Sequence changes in a minibinder against an Achromobacter glyoxalase-like protein

The target is a glyoxalase-like domain-containing protein from Achromobacter.

Target sequence: MKLVIDHLVVAAADLDSGTDYVAGLLGIAPSGGGAHPRMGTHNRVLGMAGGLYLEVIAIDPQATAPSRPRWFGLDQDAVRARLAQGPYLAHWAARVEAPLDLSRMQAEHPARIPPAIPMERGHLRWRLTVPEDGSLPAWRVAGHAAGDGLLPTLIQWDVADYPGISLPRQNLTLRQLSGSHPQAGLLRQGLAWLGADHLIQLEQADGPPRLSAQIETASGLKILA

Starting binder sequence: MLTPDEQDLLEFLRALLREEGPEALFEFIKDDARMGGERYKRQFFRAAGAFFGAESDPGAAERLERVWDLLRNREDEAEARRLHAELLAAAERR

The two are predicted to dock like this:
């Protein structure tokens, strides 16, 4: 079975700065969204062509401190330092769809798939993989490689009208999701095992890890990174 | 000739057997078989085929395919273990 891209994740120090960044780059501002009380974050969203969407996520200053580390590594010093430099494309999620079941996949592969947590917001119900320490997914087979945002969070929606369906589809087409990493070979192995290696192009490079999206807009091709 | 990724997997299989033993290797193969798609299966069989000597032993190739199929379909795991042990014993004799 092959997975599909569910959404892109732009991390920001606050929603307004993330919204301005996306609007300046893509010509359309994210809006809507809501709070994630269990993680102490909130978001705004932007529908794209092809049934996928973009999320701008930030720590919610109105939330009480969560009882666990925030997802996306948002409590890590390195991520906070990067956020001080501005919003960036931090991560992506791959969607699990019937007949596959995310909870069954995780239960059968607990060493390779992080815990799947149930989440809800308004009518929305979903499960997604979040490592217990809040880190981004890593690959621990044939060695250990930090994913650095390049291995996807797995998500499964438990409602029919999830954001990829319900959001207005703007004239924004994802042409290519790409990354580079010192351990790209191990990450490609992990992507192939998940059935997600067709969703992202990875190159080996000895620099800081990088994630980027090429997005076709009304004003031409843009690089979200 | 193995690709760089397939060669890395081959070296990992060798290290896993050496450092953690036959049971750890079997559990690794089980996890691989129960999820990996056709592209991953091709990569696995090239590396594991080299590891078990399948290029020079058609019986090893057949046993490896049978181990994978049993594990993927969640059938007769005891038979999969027996065939895996035969693969290791044959590989040691080379």
């Amino acid at each position: 079975m092959k997975l599909v891209i569910d959404h892109l994740v732009v991390a920001a120090a606050d929603l307004d700065s993330g919204t301005d960044y996306v609007a300046g780059l893509l010509g359309i501002a994210p809006s809507g969204g809501g709070a994630h009380p269990r993680m102490g974050t909130h978001n705004r969203v932007l529908g794209m062509a092809g049934g996928l969407y973009l999320e701008v996520i930030a720590i919610d200053p109105q939330a009480t401190a969560p009882s666990r580390p925030r997802w996306f590594g948002l409590d890590q010093d390195a991520v906070r330092a990067r956020l001080a430099q501005g919003p960036y494309l931090a991560h992506w999620a791959a969607r699990v769809e019937a007949p596959l079941d995310l909870s069954r996949m995780q239960a059968e592969h607990p060493a390779r798939i992080p815990p799947a947590i149930p989440m809800e917001r308004g009518h929305l119900r979903w499960r997604l993989t979040v490592p217990e320490d809040g880190s981004l997914p890593a690959w621990r087979v044939a060695g250990h490689a930090a994913g650095d945002g390049l291995l996807p969070t797995l998500i499964q929606w438990d409602v029919a009208d999830y954001p990829g369906i319900s959001l207005p589809r703007q004239n924004l087409t994802l042409r290519q999701l790409s990354g580079s990493h010192p351990q790209a070979g191990l990450l490609r192995q992990g992507l192939a095992w998940l059935g997600a290696d067709h969703l992202i192009q990875l190159e080996q490079a000895d620099g800081p890890p990088r994630l980027s999206a090429q997005i076709e807009t009304a004003s031409g091709l843009k690089i979200l990174a | 000739m193995l690709t760089p990724d397939e060669q890395d997997l081959l070296e990992f299989l060798r290290a896993l057997l050496r450092e953690e033993g036959p049971e750890a290797l079997f559990e690794f193969i089980k996890d691989d078989a129960r999820m990996g798609g056709e592209r991953y299966k091709r990569q696995f069989f090239r590396a594991a085929g080299a590891f078990f000597g399948a290029e020079s032993d058609p019986g090893a190739a057949e046993r490896l395919e049978r181990v994978w199929d049993l594990l993927r379909n969640r059938e007769d795991e005891a038979e999969a273990r027996r065939l895996h042990a035969e693969l290791l014993a044959a590989a040691e004799r080379r």

All structures are predicted, and every binding outcome is computed from them rather than measured.

Trial 1 applies p.Asp31Ser/p.Tyr40Trp to the starting binder, the initial template. Asp31 contacts target His109, Arg112 and Trp193, while Tyr40 rests on target Gln189, Ala192 and Trp193. The variant scores far below the template and is dropped. It has no reliable placement, possibly because serine forfeits the Arg112 salt bridge or tryptophan fits poorly.

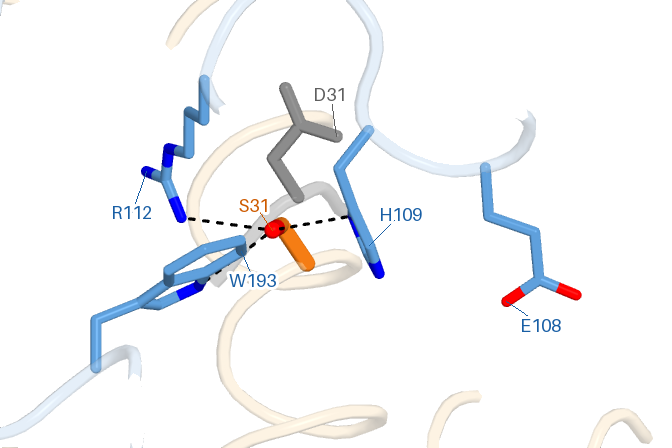
The p.Asp31Ser change near target Glu108, His109, Arg112 and Trp193, with the old side chain gray, the new one orange and target residues blue. In every panel, a dashed line is a polar contact in that particular model; the text goes by what most predictions agree on, which may be fewer bonds.

Trial 2 makes p.Gln43Arg in binder helix 3, where glutamine grazes target Ala192. Predicted binding is stronger, and the variant becomes the template. Arg43 forms a salt bridge with target Asp197, so a long, positive side chain reaching this acid probably explains the gain. Binder Phe12, Leu16 and Met35 also add packing contacts.

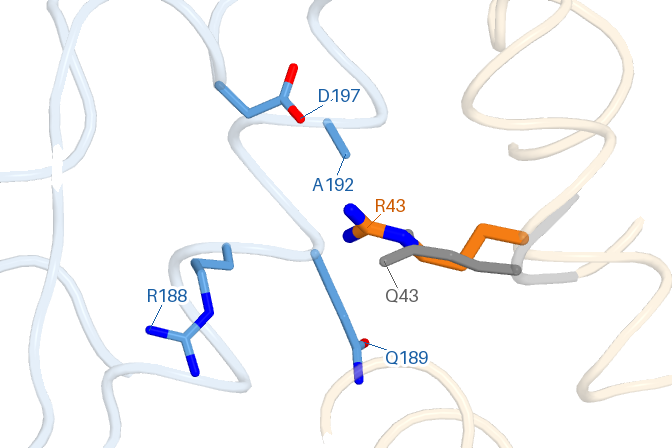
The p.Gln43Arg change with target Ala192 and Asp197.

Trial 3 combines p.Glu20Phe/p.Asp32Ser/p.Arg39Lys. Glu20 skims target Ala142 and Gly143, while Asp32 and Arg39 form salt bridges with target Arg112 and Asp197, respectively. A large predicted loss leaves the template unchanged. No dependable binding position emerges; removing an acid beside Arg112 is one plausible cause.

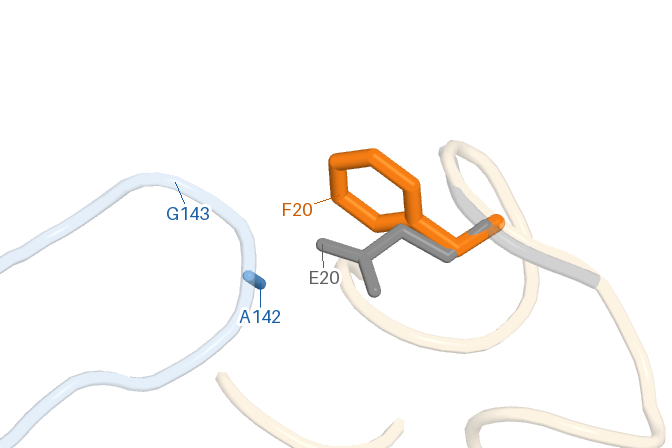
The p.Glu20Phe change, overlaid on the template's pose, near target Ala142 and Gly143.

Trial 4 tests p.Glu19Phe at a helix 1 position in faint contact with target Ala142. Predicted affinity is much lower, and the template stays. The binder's placement becomes uncertain, so contacts cannot explain the loss, although this peripheral site may prefer a charged residue to a ring.

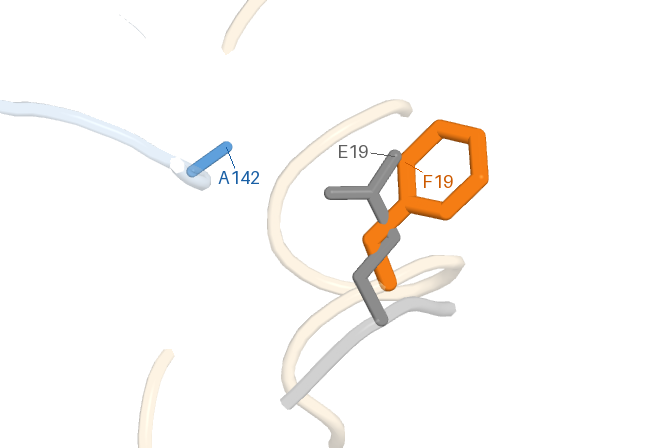
The p.Glu19Phe change beside target Ala142.

Trial 5 introduces p.Arg34Glu/p.Met35Phe/p.Tyr40Arg. Arg34 brushes target His109, Met35 nestles among target Met1, Met105, His109, Ile113, Trp193 and Leu194, and Tyr40 covers target Ala192 and Trp193. The set is predicted to impair binding severely and is discarded. The complex cannot be modelled with confidence, perhaps because a rigid ring and a new charge disturb this largely hydrophobic patch.

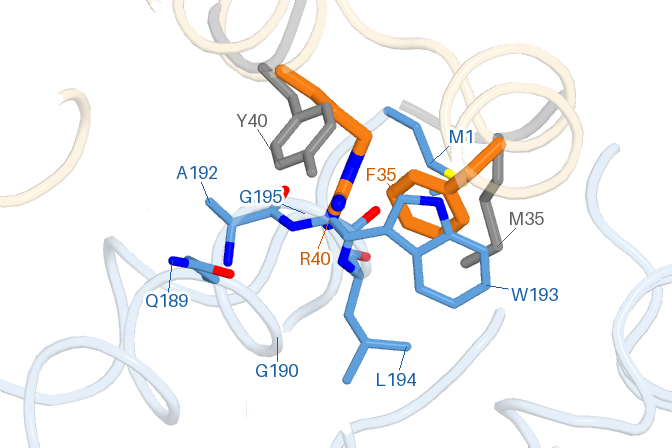
The p.Met35Phe/p.Tyr40Arg changes, overlaid on the template's pose, near target Met1, Ala192, Trp193 and Leu194.

Trial 6 makes p.Ala15Phe, replacing a small residue at the edge of target Ala142. Predicted binding is far weaker, so alanine stays. No reliable pose results, and the ring may be too bulky for helix 1 to settle against this target loop.

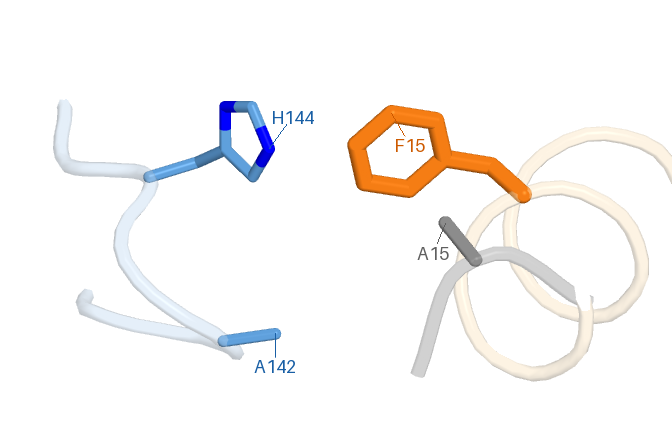
The p.Ala15Phe change near target Ala142 and His144.

Trial 7 pairs p.Gly37Pro/p.Arg42Glu. Gly37, in a binder loop, lightly touches target Met1, and Arg42 has no persistent target contact. The pair scores below the template and is set aside. Pro37 gains packing against target Ala192 and Trp193, while Glu42 remains unengaged. Loop strain or the charge reversal may outweigh the added packing.

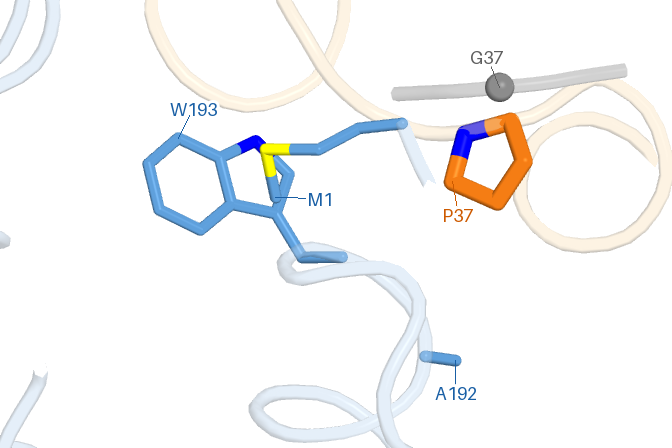
The p.Gly37Pro change with target Met1, Ala192 and Trp193.

Trial 8 tests p.Phe28Tyr in helix 2, where Phe28 lies against target Arg112 and Val141 and makes a backbone hydrogen bond to Arg112. The result is a predicted loss, and the template is retained. Tyr28 keeps the Arg112 contacts but trades Val141 packing for a hydrogen bond to target Gln189, which may not repay the cost of taking the hydroxyl out of water.

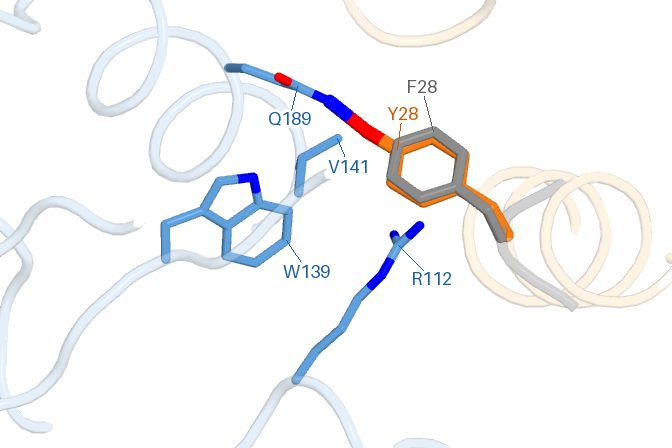
The p.Phe28Tyr change among target Arg112, Val141 and Gln189.

Trial 9 applies p.Phe12Ala/p.Leu16Ile to helix 1. Phe12 leans on target Val141 and Leu186, and Leu16 on target Ala142. Predicted affinity is higher, and both changes enter the template. Ala12 only grazes target Val141 and Gln189, while Ile16 now packs against Val141. Less bulk may let the helix seat better, although neither change is tested alone.

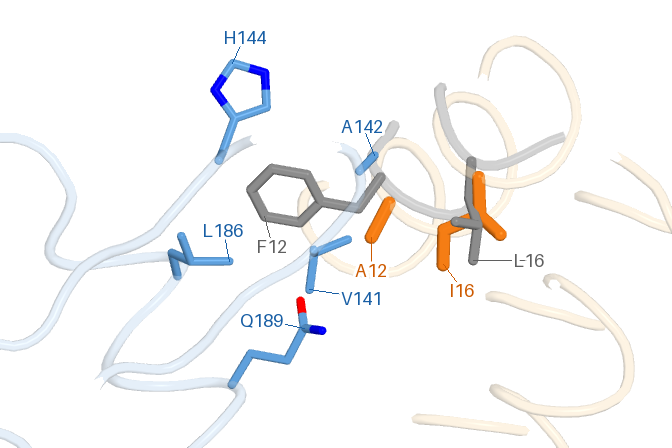
The p.Phe12Ala/p.Leu16Ile changes near target Val141, Ala142, Leu186 and Gln189.

Trial 10 combines p.Phe28Tyr/p.Arg39Glu/p.Glu77Leu. Phe28 contacts target Arg112, Arg39 pairs with target Asp197 but sits near the like-charged target Lys2, and Glu77 has no stable target contact. The variant scores above the template and replaces it. Tyr28 preserves the Arg112 contacts, Glu39 lightly meets Lys2, and Leu77 stays off the interface. Relief of repulsion from Lys2, with binder Arg43 still serving Asp197, is a plausible but unisolated cause.

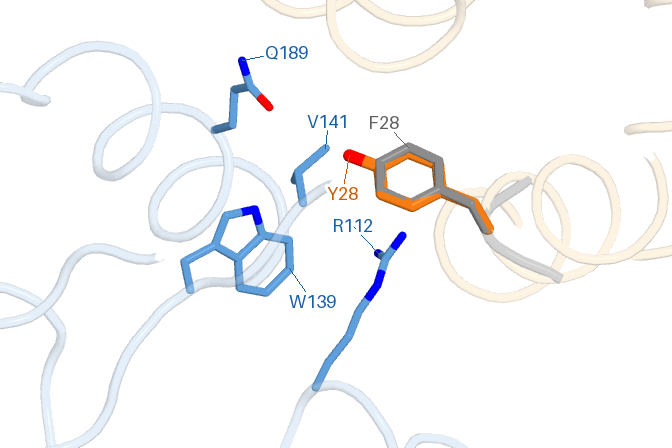
The p.Phe28Tyr change with target Arg112, Trp139, Val141 and Gln189.

Trial 11 makes p.Gly37Pro/p.Ala90Arg. Gly37 skims target Met1, while Ala90 has no lasting target contact. Predicted binding is much weaker, and neither change is kept. Pro37 meets target Gly195 and Arg90 remains unengaged. Despite new contacts elsewhere, binder Asp5 and Asp8 lose their bonds to target Arg188 and Gln189, suggesting that a stiffer loop may shift the binder.

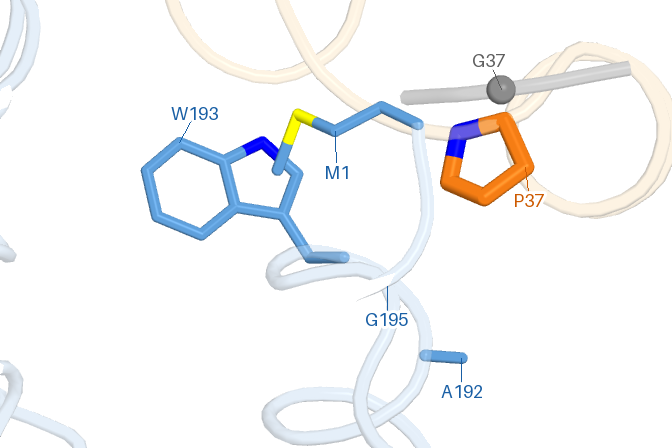
The p.Gly37Pro change near target Met1, Trp193 and Gly195.

Trial 12 introduces p.Ile16Gln/p.Glu19His/p.Arg74Tyr. Ile16 rests on target Val141, Glu19 brushes target Ala142, and Arg74 forms a salt bridge with target Glu108. The predicted loss is large, so the template stands. Gln16 makes only marginal contact, His19 has no steady partner, and Tyr74 hydrogen-bonds to Glu108. Reduced hydrophobic packing and the missing charge pair may both contribute.

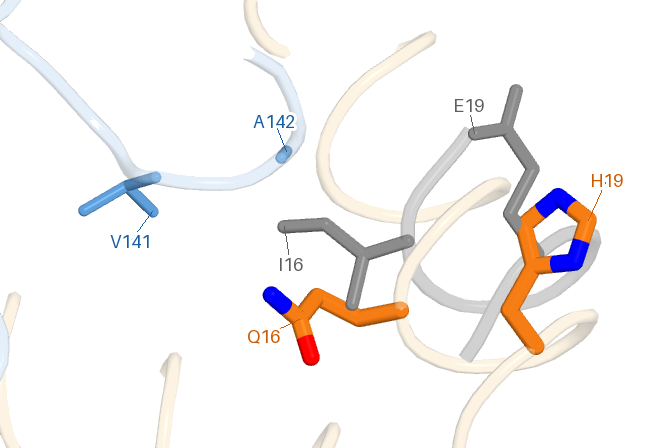
The p.Ile16Gln/p.Glu19His changes beside target Val141 and Ala142.

Trial 13 tests p.Ala15Pro/p.Asp32Gln/p.Arg34Leu. Ala15 and Arg34 graze target Ala142 and His109, respectively, and Asp32 pairs with target Arg112. The variant scores far below the template and is dropped. Leu34 packs against His109, but Gln32 loses the salt bridge, and binder Asp5 and Tyr28 lose their bonds to target Arg188 and Arg112. The neutralized acid and a proline within helix 1 are both likely liabilities.

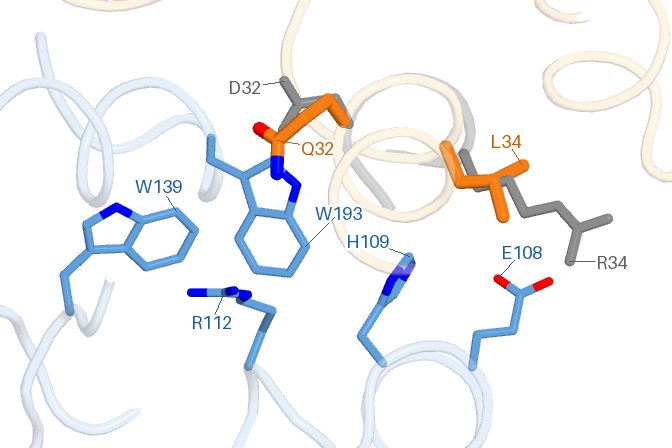
The p.Asp32Gln/p.Arg34Leu changes with target His109, Arg112 and Trp193.

Trial 14 applies p.Tyr28Phe/p.Met35Phe/p.Pro58Asp. Tyr28 contacts target Arg112, Met35 occupies the patch around target Trp193, and Pro58 lies off the interface in helix 4. Predicted affinity is lower, leaving the template as it is. Both phenylalanines keep their predecessors' partners and Asp58 gains none, but binder Glu39 now approaches target Asp197. That repulsion may contribute, though the responsible change is unclear.

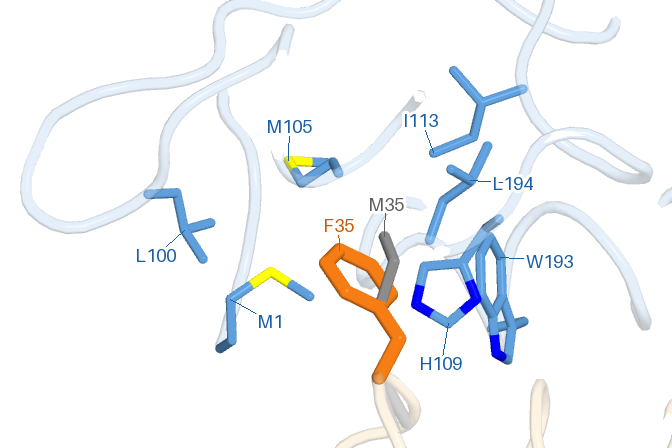
The p.Met35Phe change among target Met1, Met105, His109, Trp193 and Leu194.

Trial 15 makes p.Ile29Leu at a helix 2 position without steady target contact. The change is predicted to impair binding greatly and is not kept. Leu29 also stays off the target, yet binder Asp5 and Asp8 lose their bonds while binder Leu9, Glu20 and Asp32 find new contacts. Altered packing within the binder may reposition helix 1.

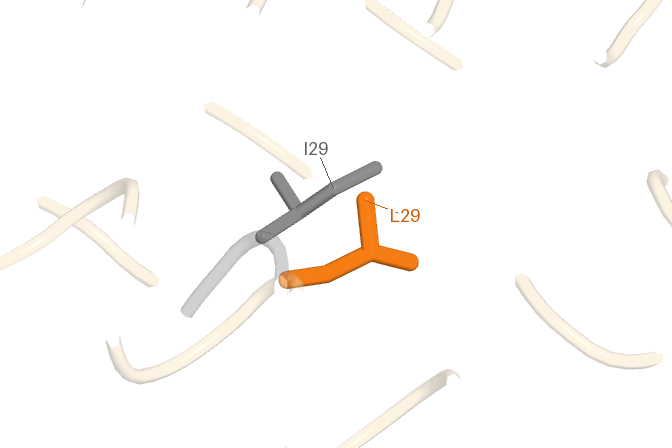
The p.Ile29Leu change, with no target residue close enough to draw.

Trial 16 pairs p.Gln7Arg/p.Gly37Pro. Gln7 has no regular target partner, and Gly37 lightly touches target Met1. Predicted affinity is far lower, and the template holds. Arg7 gains no partner, Pro37 meets target Gly195, and binder Asp5 and Asp8 again lose their bonds despite added contacts elsewhere. Every Pro37 variant loses, which implicates proline without isolating it.

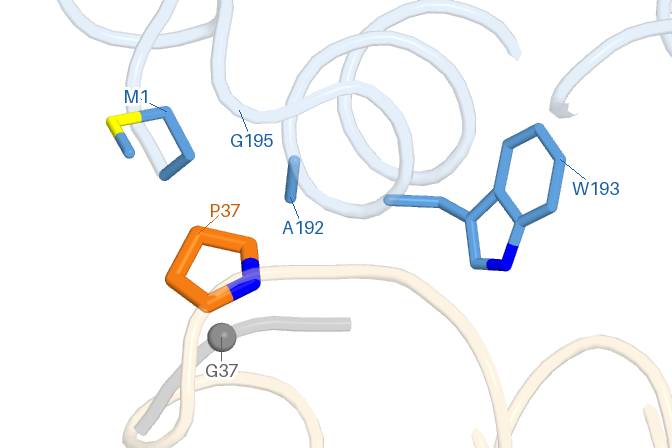
The p.Gly37Pro change beside target Met1, Ala192, Trp193 and Gly195.

Trial 17 combines p.Asp8Met/p.Ala15Ile/p.Glu39Gln. Asp8 makes a backbone hydrogen bond to target Gln189, while Ala15 and Glu39 skim target Ala142 and Lys2, respectively. With much weaker predicted binding, the variant is discarded. Met8 loses the bond and merely brushes target Leu186, Ile15 adds no packing, and Gln39 disengages. Removing acids from near the target's polar and basic groups may account for the loss.

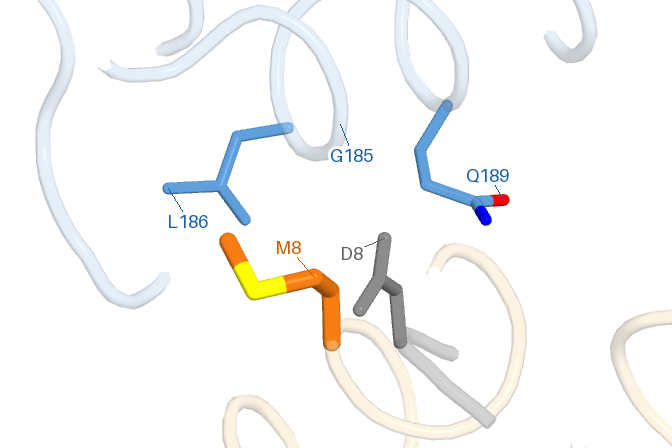
The p.Asp8Met change near target Gly185, Leu186 and Gln189.

The best design is the template from trial 10, which carries p.Phe12Ala/p.Leu16Ile/p.Phe28Tyr/p.Arg39Glu/p.Gln43Arg/p.Glu77Leu. It scores far above the starting binder, and its interface is predicted with confidence.

Final binder sequence: MLTPDEQDLLEALRAILREEGPEALFEYIKDDARMGGEEYKRRFFRAAGAFFGAESDPGAAERLERVWDLLRNREDLAEARRLHAELLAAAERR

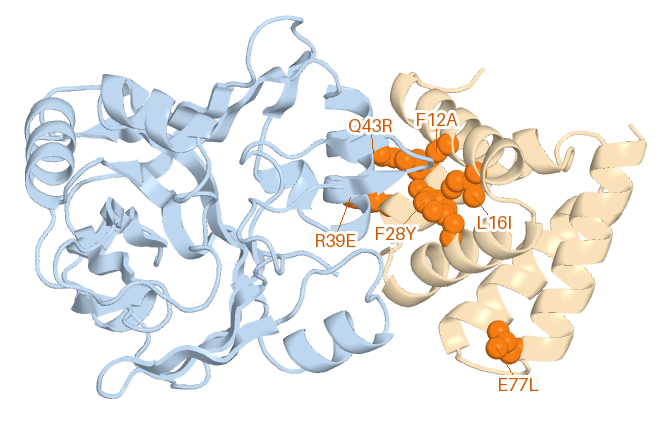
The whole final complex, with the target pale blue, the binder pale orange and side chains that differ from the start as orange spheres.

The predictions favor a hydrophobic center surrounded by complementary charges. At the center, flexible binder Met35 sits among target Met1, Met105, His109, Trp193 and Leu194, and aromatic binder Tyr40 covers target Ala192 and Trp193. Target Arg112 takes an aromatic ring at binder position 28 and acids at 31 and 32. Around them, binder Asp5, Arg43 and Arg74 pair with target Arg188, Asp197 and Glu108, respectively, and binder Asp8 bonds to target Gln189. Only Arg43 has a predicted gain shown in isolation.

In combination, the predictions also favor a small residue at binder position 12 with isoleucine at 16 against target Val141, and possibly an acid at 39 near target Lys2. They disfavor phenylalanine at binder positions 15 and 19 and leucine at 29. Less directly, they argue against proline at 15 or 37, phenylalanine at 35, and removing the acids that face target Arg112.